User: The target is thioredoxin 1 from Clostridiaceae, and the chain shown may be only one domain of it. Its sequence is: MLELNKDNFEAEVVQSEKPVFVDFWGDKCEICKELMPGVHGLEEKYADKIKFASLNIGAARRLAISQRVLGLPTMIIYKGGEKVATITPDKISSLDDVENFIKGFCDTL
The binder is a nanobody, numbered like the target, sequentially along its chain. The starting sequence is: QVQLVESGGGLVQAGGSLRLSCAASGFTIGNLSTAWYRQAPGKEREWVAAISFLGDSTKYADSVKGRFTISRDNAKNTVYLQMNSLKPEDTAVYYCYVKSSTDYWGQGTQVTVSA

A model of the two together, with the target as the first chain:
Amino acid sequence: MLELNKDNFEAEVVQSEKPVFVDFWGDKCEICKELMPGVHGLEEKYADKIKFASLNIGAARRLAISQRVLGLPTMIIYKGGEKVATITPDKISSLDDVENFIKGFCDTL
Amino acid sequence: QVQLVESGGGLVQAGGSLRLSCAASGFTIGNLSTAWYRQAPGKEREWVAAISFLGDSTKYADSVKGRFTISRDNAKNTVYLQMNSLKPEDTAVYYCYVKSSTDYWGQGTQVTVSA
Repeated sequence: MLELNKDNFEAEVVQSEKPVFVDFWGDKCEICKELMPGVHGLEEKYADKIKFASLNIGAARRLAISQRVLGLPTMIIYKGGEKVATITPDKISSLDDVENFIKGFCDTL
Repeated sequence: QVQLVESGGGLVQAGGSLRLSCAASGFTIGNLSTAWYRQAPGKEREWVAAISFLGDSTKYADSVKGRFTISRDNAKNTVYLQMNSLKPEDTAVYYCYVKSSTDYWGQGTQVTVSA
């Protein structure tokens, strides 16, 4: 899975030809880390439709704030450089919630 | 079900102290930024303090800076507001607040500071 930072976010997310799923996470977020193996599995399943990336907010706090990330995990889908869908921590209790979010977007393509 | 429940309010004399608690259920409070607001009778709800979801940044309104401390206990899924050197103008209903997909407010706890 592609790792984002302040230096590559523009090129990899904003300028991407494909839609981009971004997993915002942090070192102290236990559910973020518990979900991570499953998110890698979803990347394999949906790679033909959507690009997967992650951003560790500990090294990119201003970037995460600029994207309105106020808690973890937060997952955002970008299309054409615009945020088109967001799922927030209060809606993420399992990998099924993450897959439903991704599949729900991908079904609209 | 997402809920925030405040407690620890009461009547206290000026110069006294209280510790407010905001217990969360339905989400992990340590993964979300949490704020305290207060509302005095006949006034607008005003921001008091906030703690970041990383737990390494706190911010305070000028009127409470140096007297109030916000903190978090992740094991108890609870955010605290330690209020010291209380003044009559601190009299208000205090609310815990979390913004996520929607605004989550507690029902509030009354703090009354007598002269």
Structures and binding outcomes here are all computed, not measured. First mutant: is L32A/S57T good or bad for binding?

Expert: Bad, by prediction; the parent stays. In the parent, L32 in CDR1 packs against the target's P89, while S57, just after CDR2's tip, has no steady contact. The mutant has no reliable modelled placement, so its new contacts can't be read. Alanine is a much smaller hydrophobic group than leucine, so lost packing on P89 is a plausible cost, though the edits came together.

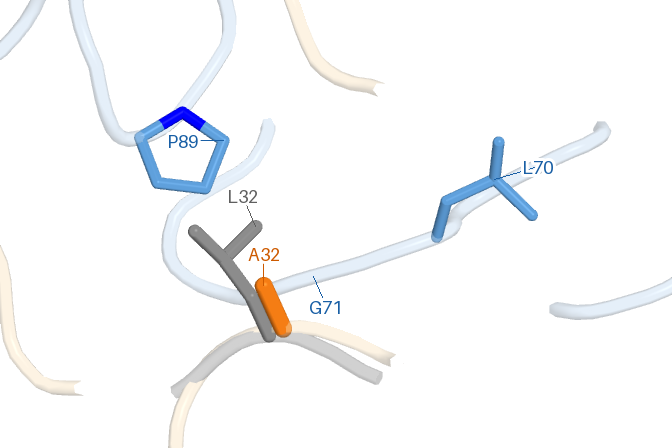
L32A in close-up, with the old side chain gray, the new one orange and target residues L70, G71 and P89 blue. Each close-up shows one of several predicted models, with close polar atoms joined by dashes; only those that persist from model to model count as bonds in the text.

User: Does S33E/Y104N improve binding to the target?

Expert: No, it's predicted to make binding worse, and the parent is kept. S33 in CDR1 only grazes the target's L70. Y104, at the end of CDR3, does more: it hydrogen-bonds to the target's D90 and packs against it. Neither new side chain can be placed dependably. Asparagine is polar but lacks tyrosine's ring, so weaker packing on D90 may contribute; E33 also puts a charge near a hydrophobic leucine.

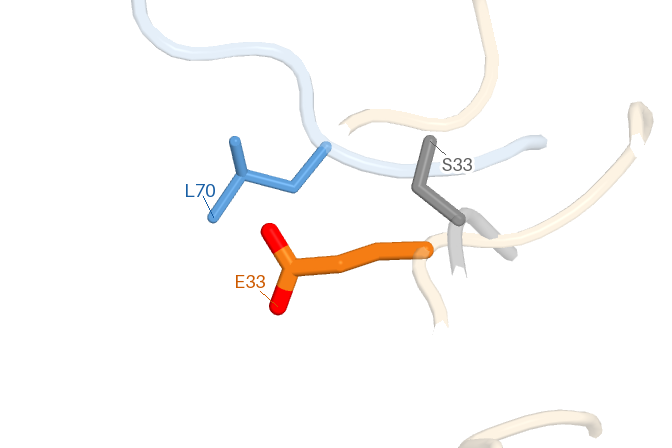
S33E in close-up beside target residue L70.

User: If D56R/Y104L were the only difference from the parent, would binding remain the same?

Expert: No, it would be expected to decrease, so the parent is unchanged. D56 in CDR2 has no steady target contact here, whereas Y104 has its hydrogen bond and packing with D90. The mutant's pose is too uncertain to show what replaces them. Leucine can't hydrogen-bond through its side chain, which probably costs the D90 contact, but D56R may matter too.

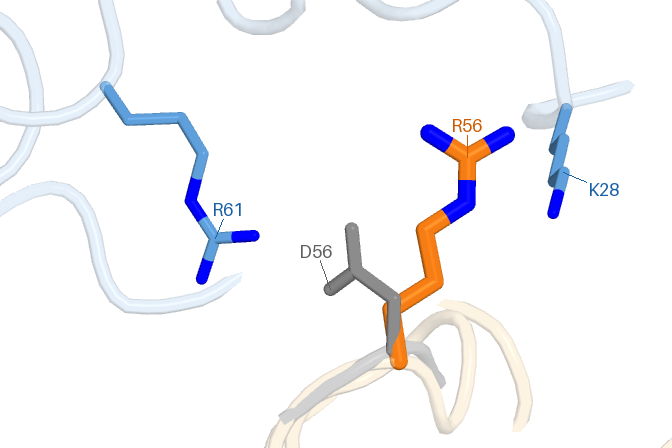
D56R laid onto the parent's pose, with target residues K28 and R61.

User: Is binding to the target worse or better with F53Y/L54H?

Expert: Worse, according to the prediction, and the parent stands. Both residues are in CDR2. F53 packs on the target's I57, L70, G71 and L72, and L54 on I57 and R61. With both changed, no trustworthy arrangement emerges. The edits add polar groups where the parent has purely hydrophobic side chains, which may suit this largely nonpolar patch less well. Which edit does more harm is unresolved.

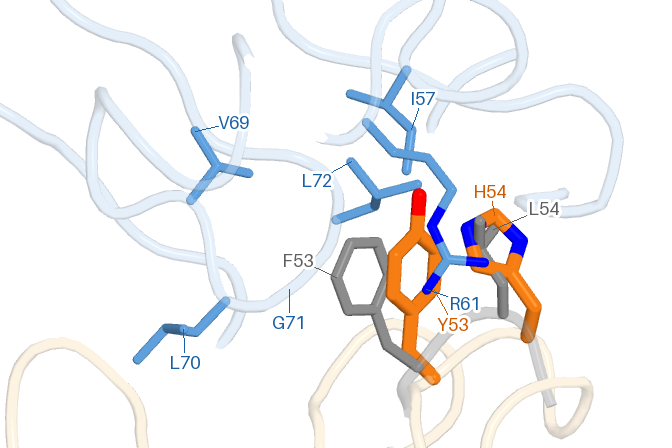
F53Y and L54H laid onto the parent's pose, with target residues I57, R61, V69, L70, G71 and L72.

User: Good or bad for binding: D56S/K99N?

Expert: Bad, as modelled; the parent remains. D56 still has no steady contact to lose. K99, early in CDR3, packs on the target's L70. Asparagine is shorter than lysine and may cover L70 less well, but the mutant's interface isn't predicted clearly enough to confirm that, or to rule out a part for D56S.

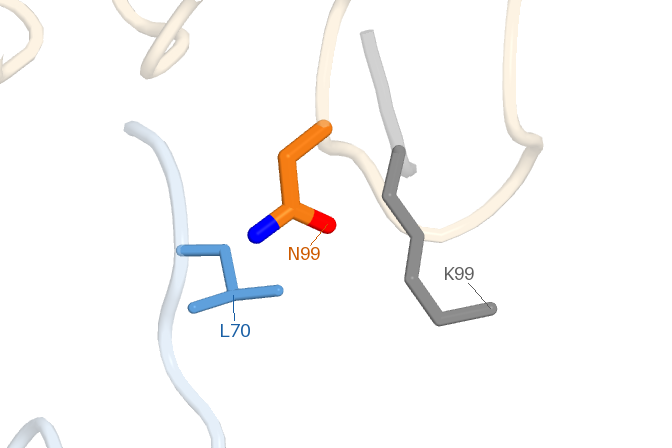
K99N laid onto the parent's pose, with target residue L70.

User: Does S52N/S100M improve binding to the target?

Expert: Yes, by a large predicted margin, and this mutant becomes the parent. N52 in CDR2 makes no steady target contact, just like S52. In CDR3, S100 hydrogen-bonds to T88 and D90 and packs on D90; M100 gives up those hydrogen bonds and packs on P89 and D90. Elsewhere, the S33 side chain gains a hydrogen bond to the backbone of L70, and S101 gains a backbone hydrogen bond to D90 and packing on K91. Methionine's larger hydrophobic side chain plausibly suits P89, though S52N isn't tested separately.

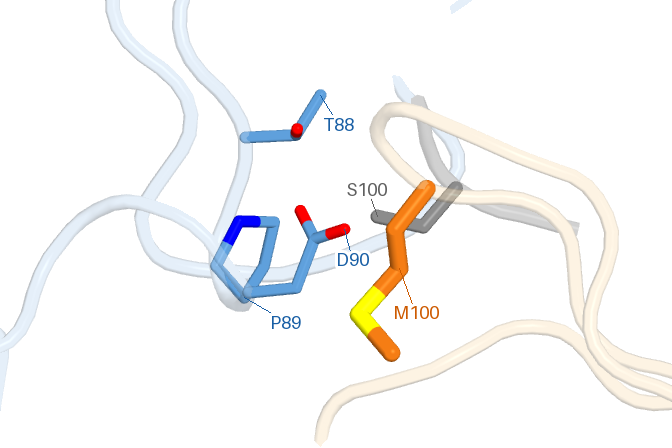
S100M in close-up with target residues T88, P89 and D90.

User: From this new parent, if K99W/M100N were the only difference, would binding remain the same?

Expert: No, it would drop sharply, by prediction, and the parent holds. K99 packs on L70, and M100 on P89 and D90. The mutant yields no dependable view of either replacement. Asparagine removes methionine's hydrophobic bulk from beside P89, a likely loss. Tryptophan is hydrophobic but very large, so it may not fit beside L70; the pair doesn't separate these effects.

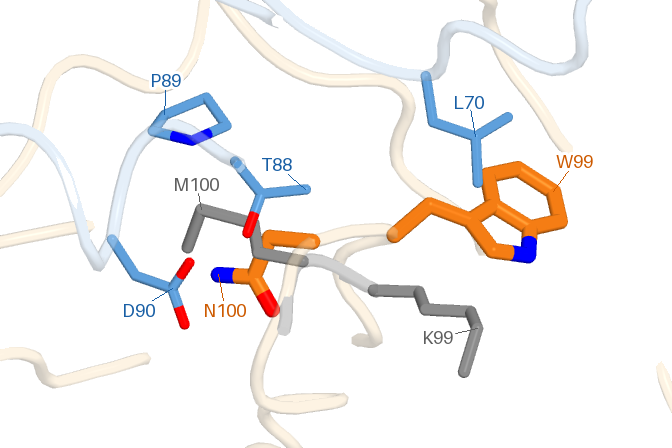
K99W and M100N laid onto the parent's pose, with target residues L70, T88, P89 and D90.

User: Is binding to the target worse or better with N31I/Y104R?

Expert: Much worse, in the prediction, so the parent is retained. N31 in CDR1 packs on C29 and shares a backbone-to-backbone hydrogen bond with L72. Y104 keeps its hydrogen bond and packing with D90. Neither new residue has a credible modelled position. Arginine's positive charge might be expected to attract D90, so charge alone doesn't explain the result; losing tyrosine's ring may matter more. The part played by N31I is unknown.

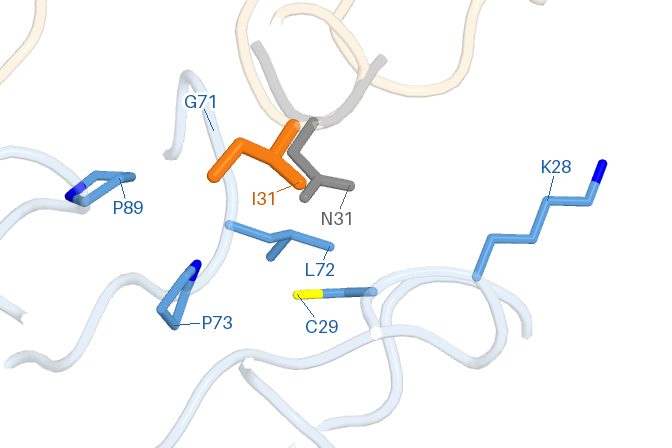
N31I laid onto the parent's pose, with target residues K28, C29, G71, L72, P73 and P89.

User: Good or bad for binding: S101T/Y104N?

Expert: Bad, and strongly so as computed; the parent isn't replaced. S101 in CDR3 makes backbone hydrogen bonds to T88 and D90, another hydrogen bond to D90, and packing on K91. Y104 also holds D90. Both edits therefore touch the same charged residue. Threonine keeps serine's hydroxyl but adds bulk, which may disturb a close fit. The new contacts are too uncertain to divide the loss between the edits.

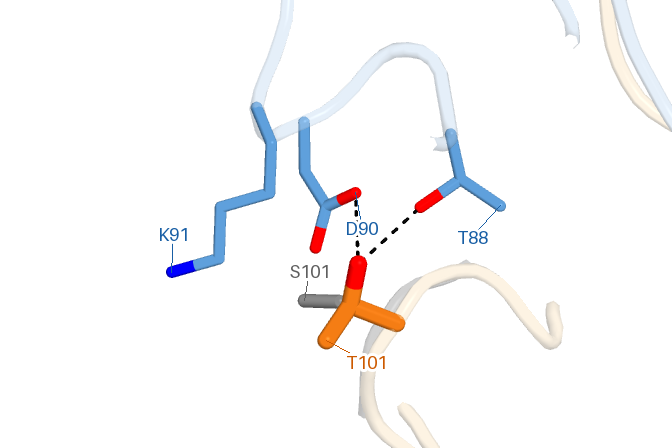
S101T in close-up with target residues T88, D90 and K91.

User: Does F53V/L54Y improve binding to the target?

Expert: No, it's predicted to make binding much worse, and the parent carries on. F53 now packs on V69 as well as I57, L70, G71 and L72, while L54 packs on I57 and R61. The mutant gives no firm picture of either site. Valine is hydrophobic but smaller than phenylalanine and has no ring, so it probably fills less of this patch. L54Y, much bulkier than leucine, could also contribute.

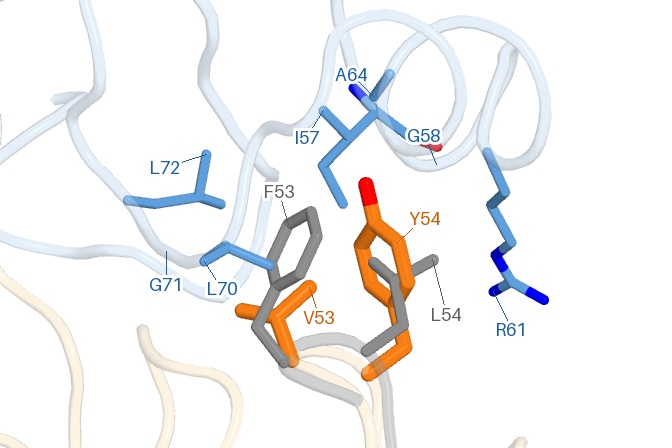
F53V and L54Y laid onto the parent's pose, with target residues I57, G58, R61, A64, L70, G71 and L72.

User: If N31L/K99E were the only difference from the parent, would binding remain the same?

Expert: No, it would be expected to increase, and this mutant is the new parent. L31 keeps the packing on C29 and the backbone hydrogen bond with L72, and adds packing on L72. E99 still packs on L70 and gains a salt bridge with the target's R68. Replacing lysine's positive charge with a negative one beside R68 is a sensible reason for a gain, but the share due to each edit isn't isolated.

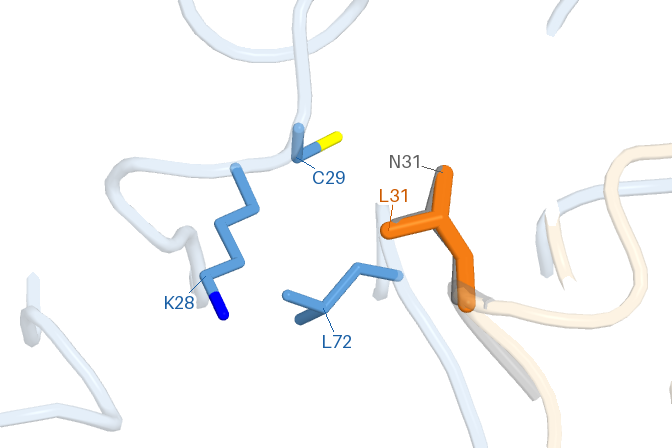
N31L in close-up with target residues K28, C29 and L72.

User: Is binding to the target worse or better with S33Y/F53G?

Expert: Far worse, by prediction; the parent keeps its place. S33 forms a backbone-to-backbone hydrogen bond with L70, another from its side chain to L70's backbone, and packs on L70. F53 covers I57, V69, L70, G71 and L72. The mutant can't be placed with confidence. Glycine has no side chain to replace phenylalanine's packing, a probable major loss, though the bulky S33Y may add to it.

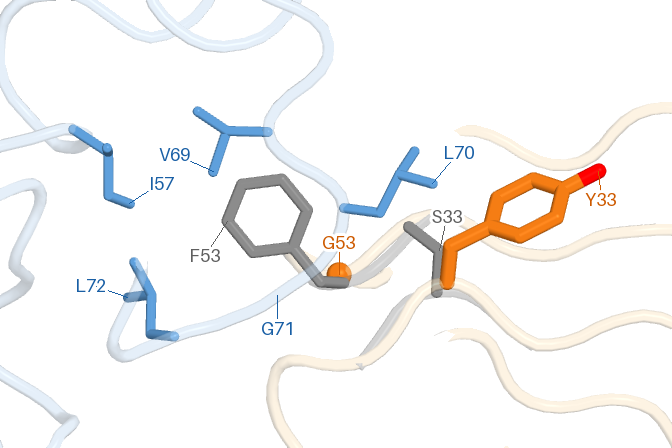
S33Y and F53G laid onto the parent's pose, with target residues I57, V69, L70, G71 and L72.

User: Good or bad for binding: E99M/Y104H?

Expert: Bad, with a large predicted loss, so the parent stays. Here the new contacts are visible. M99 loses the salt bridge with R68 and only brushes L70. H104 keeps a hydrogen bond to D90 but loses the packing. Uncharged methionine can't pair with R68, which likely accounts for part of the drop. The weakened D90 contact may account for some as well.

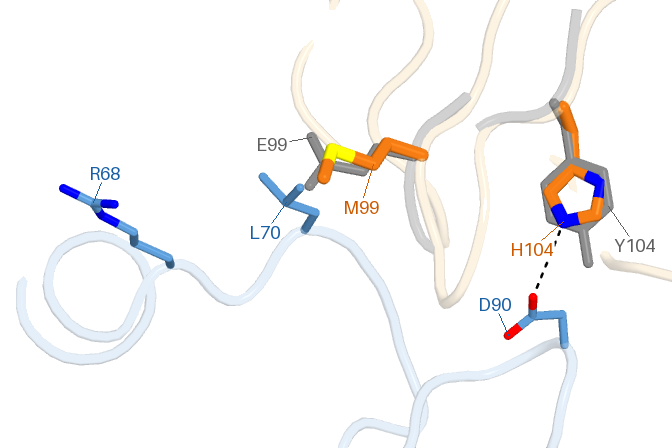
E99M and Y104H in close-up with target residues R68, L70 and D90.

User: Does S101W/T102E improve binding to the target?

Expert: No, binding is predicted to be much worse, with the parent unchanged. S101 has its hydrogen bonds to T88 and D90 and its packing on K91; T102, next to it in CDR3, makes only slight contact with D90. The mutant's interface is unclear. Tryptophan is far larger than serine and may not fit there, while E102 places a negative charge near the negative D90. Either could hurt.

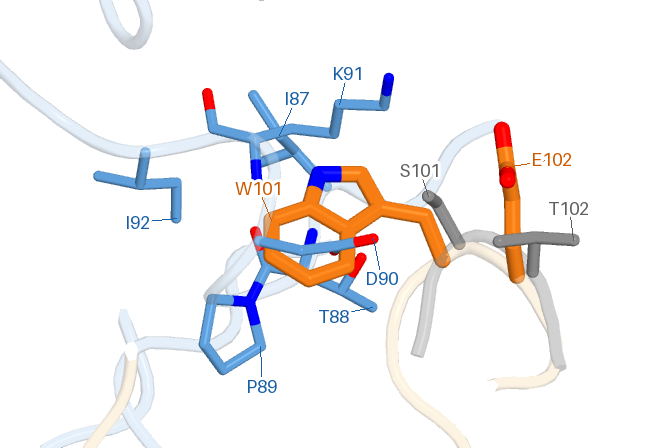
S101W and T102E laid onto the parent's pose, with target residues I87, T88, P89, D90, K91 and I92.

User: If M100L/S101R were the only difference from the parent, would binding remain the same?

Expert: No, it would decrease, by prediction, and the parent is kept. L100 actually touches more of the target than M100: L70 and T88 as well as P89 and D90. R101, however, packs on T86 and T88 and loses S101's hydrogen bonds to T88 and D90 and its packing on K91. Those lost polar contacts probably outweigh the extra packing, though M100L isn't cleared of blame.

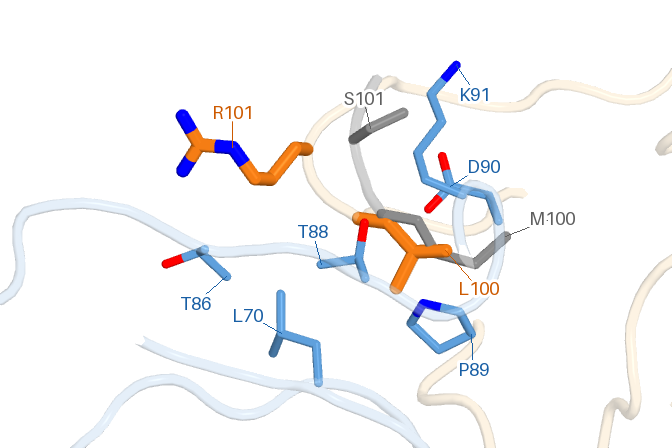
M100L and S101R in close-up with target residues L70, T86, T88, P89, D90 and K91.

User: Is binding to the target worse or better with L32V/S101G?

Expert: Worse, as modelled; the parent remains in place. V32 trades packing on P89 for light touches on L70, G71 and P89. G101 only grazes T88, losing the hydrogen bonds to T88 and D90 and the packing on K91. M100 gains a backbone hydrogen bond to T88, evidently not enough to compensate. Glycine lacks serine's hydroxyl, a likely cost, but this pair alone can't assign the loss.

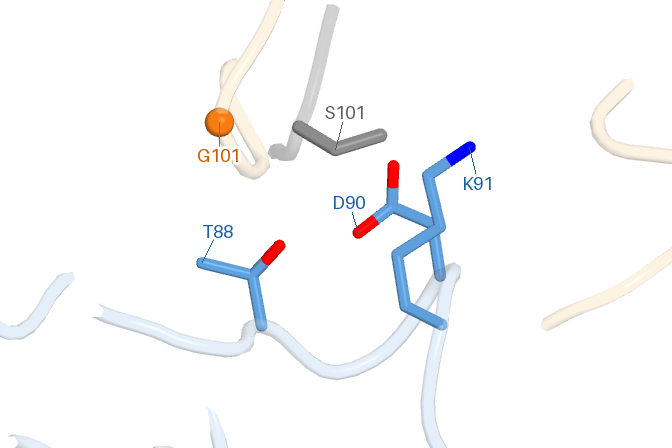
S101G in close-up with target residues T88, D90 and K91.

User: Good or bad for binding: L32V/L54I?

Expert: Good, by prediction, and this mutant replaces the parent. V32 again makes only light contact with L70, G71 and P89, while I54 keeps L54's packing on I57 and R61. The S33 side chain loses its hydrogen bond to L70's backbone, and D56 loses a salt bridge with R61 that the parent had. The listed contacts therefore don't explain the gain. The result does show that L32V can be tolerated, which makes S101G the likelier problem in the previous mutant.

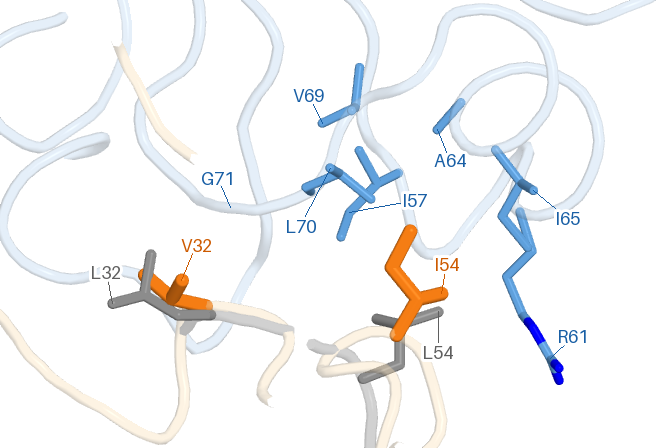
L32V and L54I in close-up with target residues I57, R61, A64, I65, V69, L70 and G71.

User: Which design is best overall?

Expert: This last one, predicted to bind far better than the start. It carries N31L, L32V, S52N, L54I, K99E and S100M. Its sequence is: QVQLVESGGGLVQAGGSLRLSCAASGFTIGLVSTAWYRQAPGKEREWVAAINFIGDSTKYADSVKGRFTISRDNAKNTVYLQMNSLKPEDTAVYYCYVEMSTDYWGQGTQVTVSA

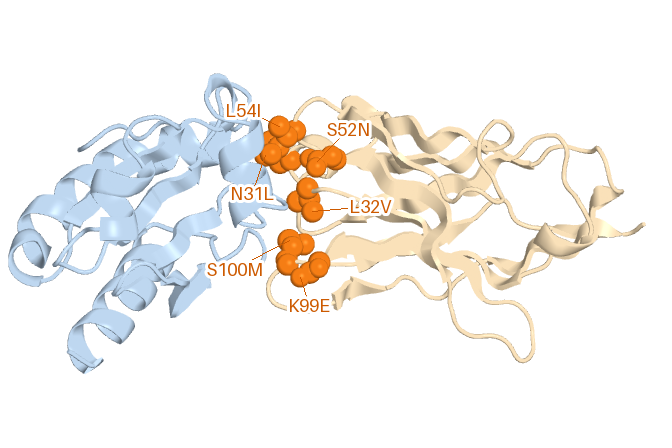
The whole final complex, with the target pale blue, the binder pale orange and the side chains that differ from the start as orange spheres.

User: So what does this target want from a binder?

Expert: The predictions favor a hydrophobic CDR2 tip. F53 covers I57 and V69 through L72, and every mutant replacing it, with Y, V or G, does worse. At 54, leucine or isoleucine packs on I57 and R61; the mutants with H or Y there fall behind.

In CDR1, L31 suits C29 and L72, and V32 is acceptable. Keeping S33 small looks prudent, since both mutants with larger residues there lose.

In CDR3, the predictions favor a negative E99 facing R68, a hydrophobic M100 by P89, and S101 and Y104 holding D90. Avoid replacing S101: T, W, R and G all appear in losing mutants. The same holds for Y104 with N, L, R and H, even though histidine keeps a hydrogen bond. Because all these edits came in pairs, each lesson is a lead, and single edits would test it best.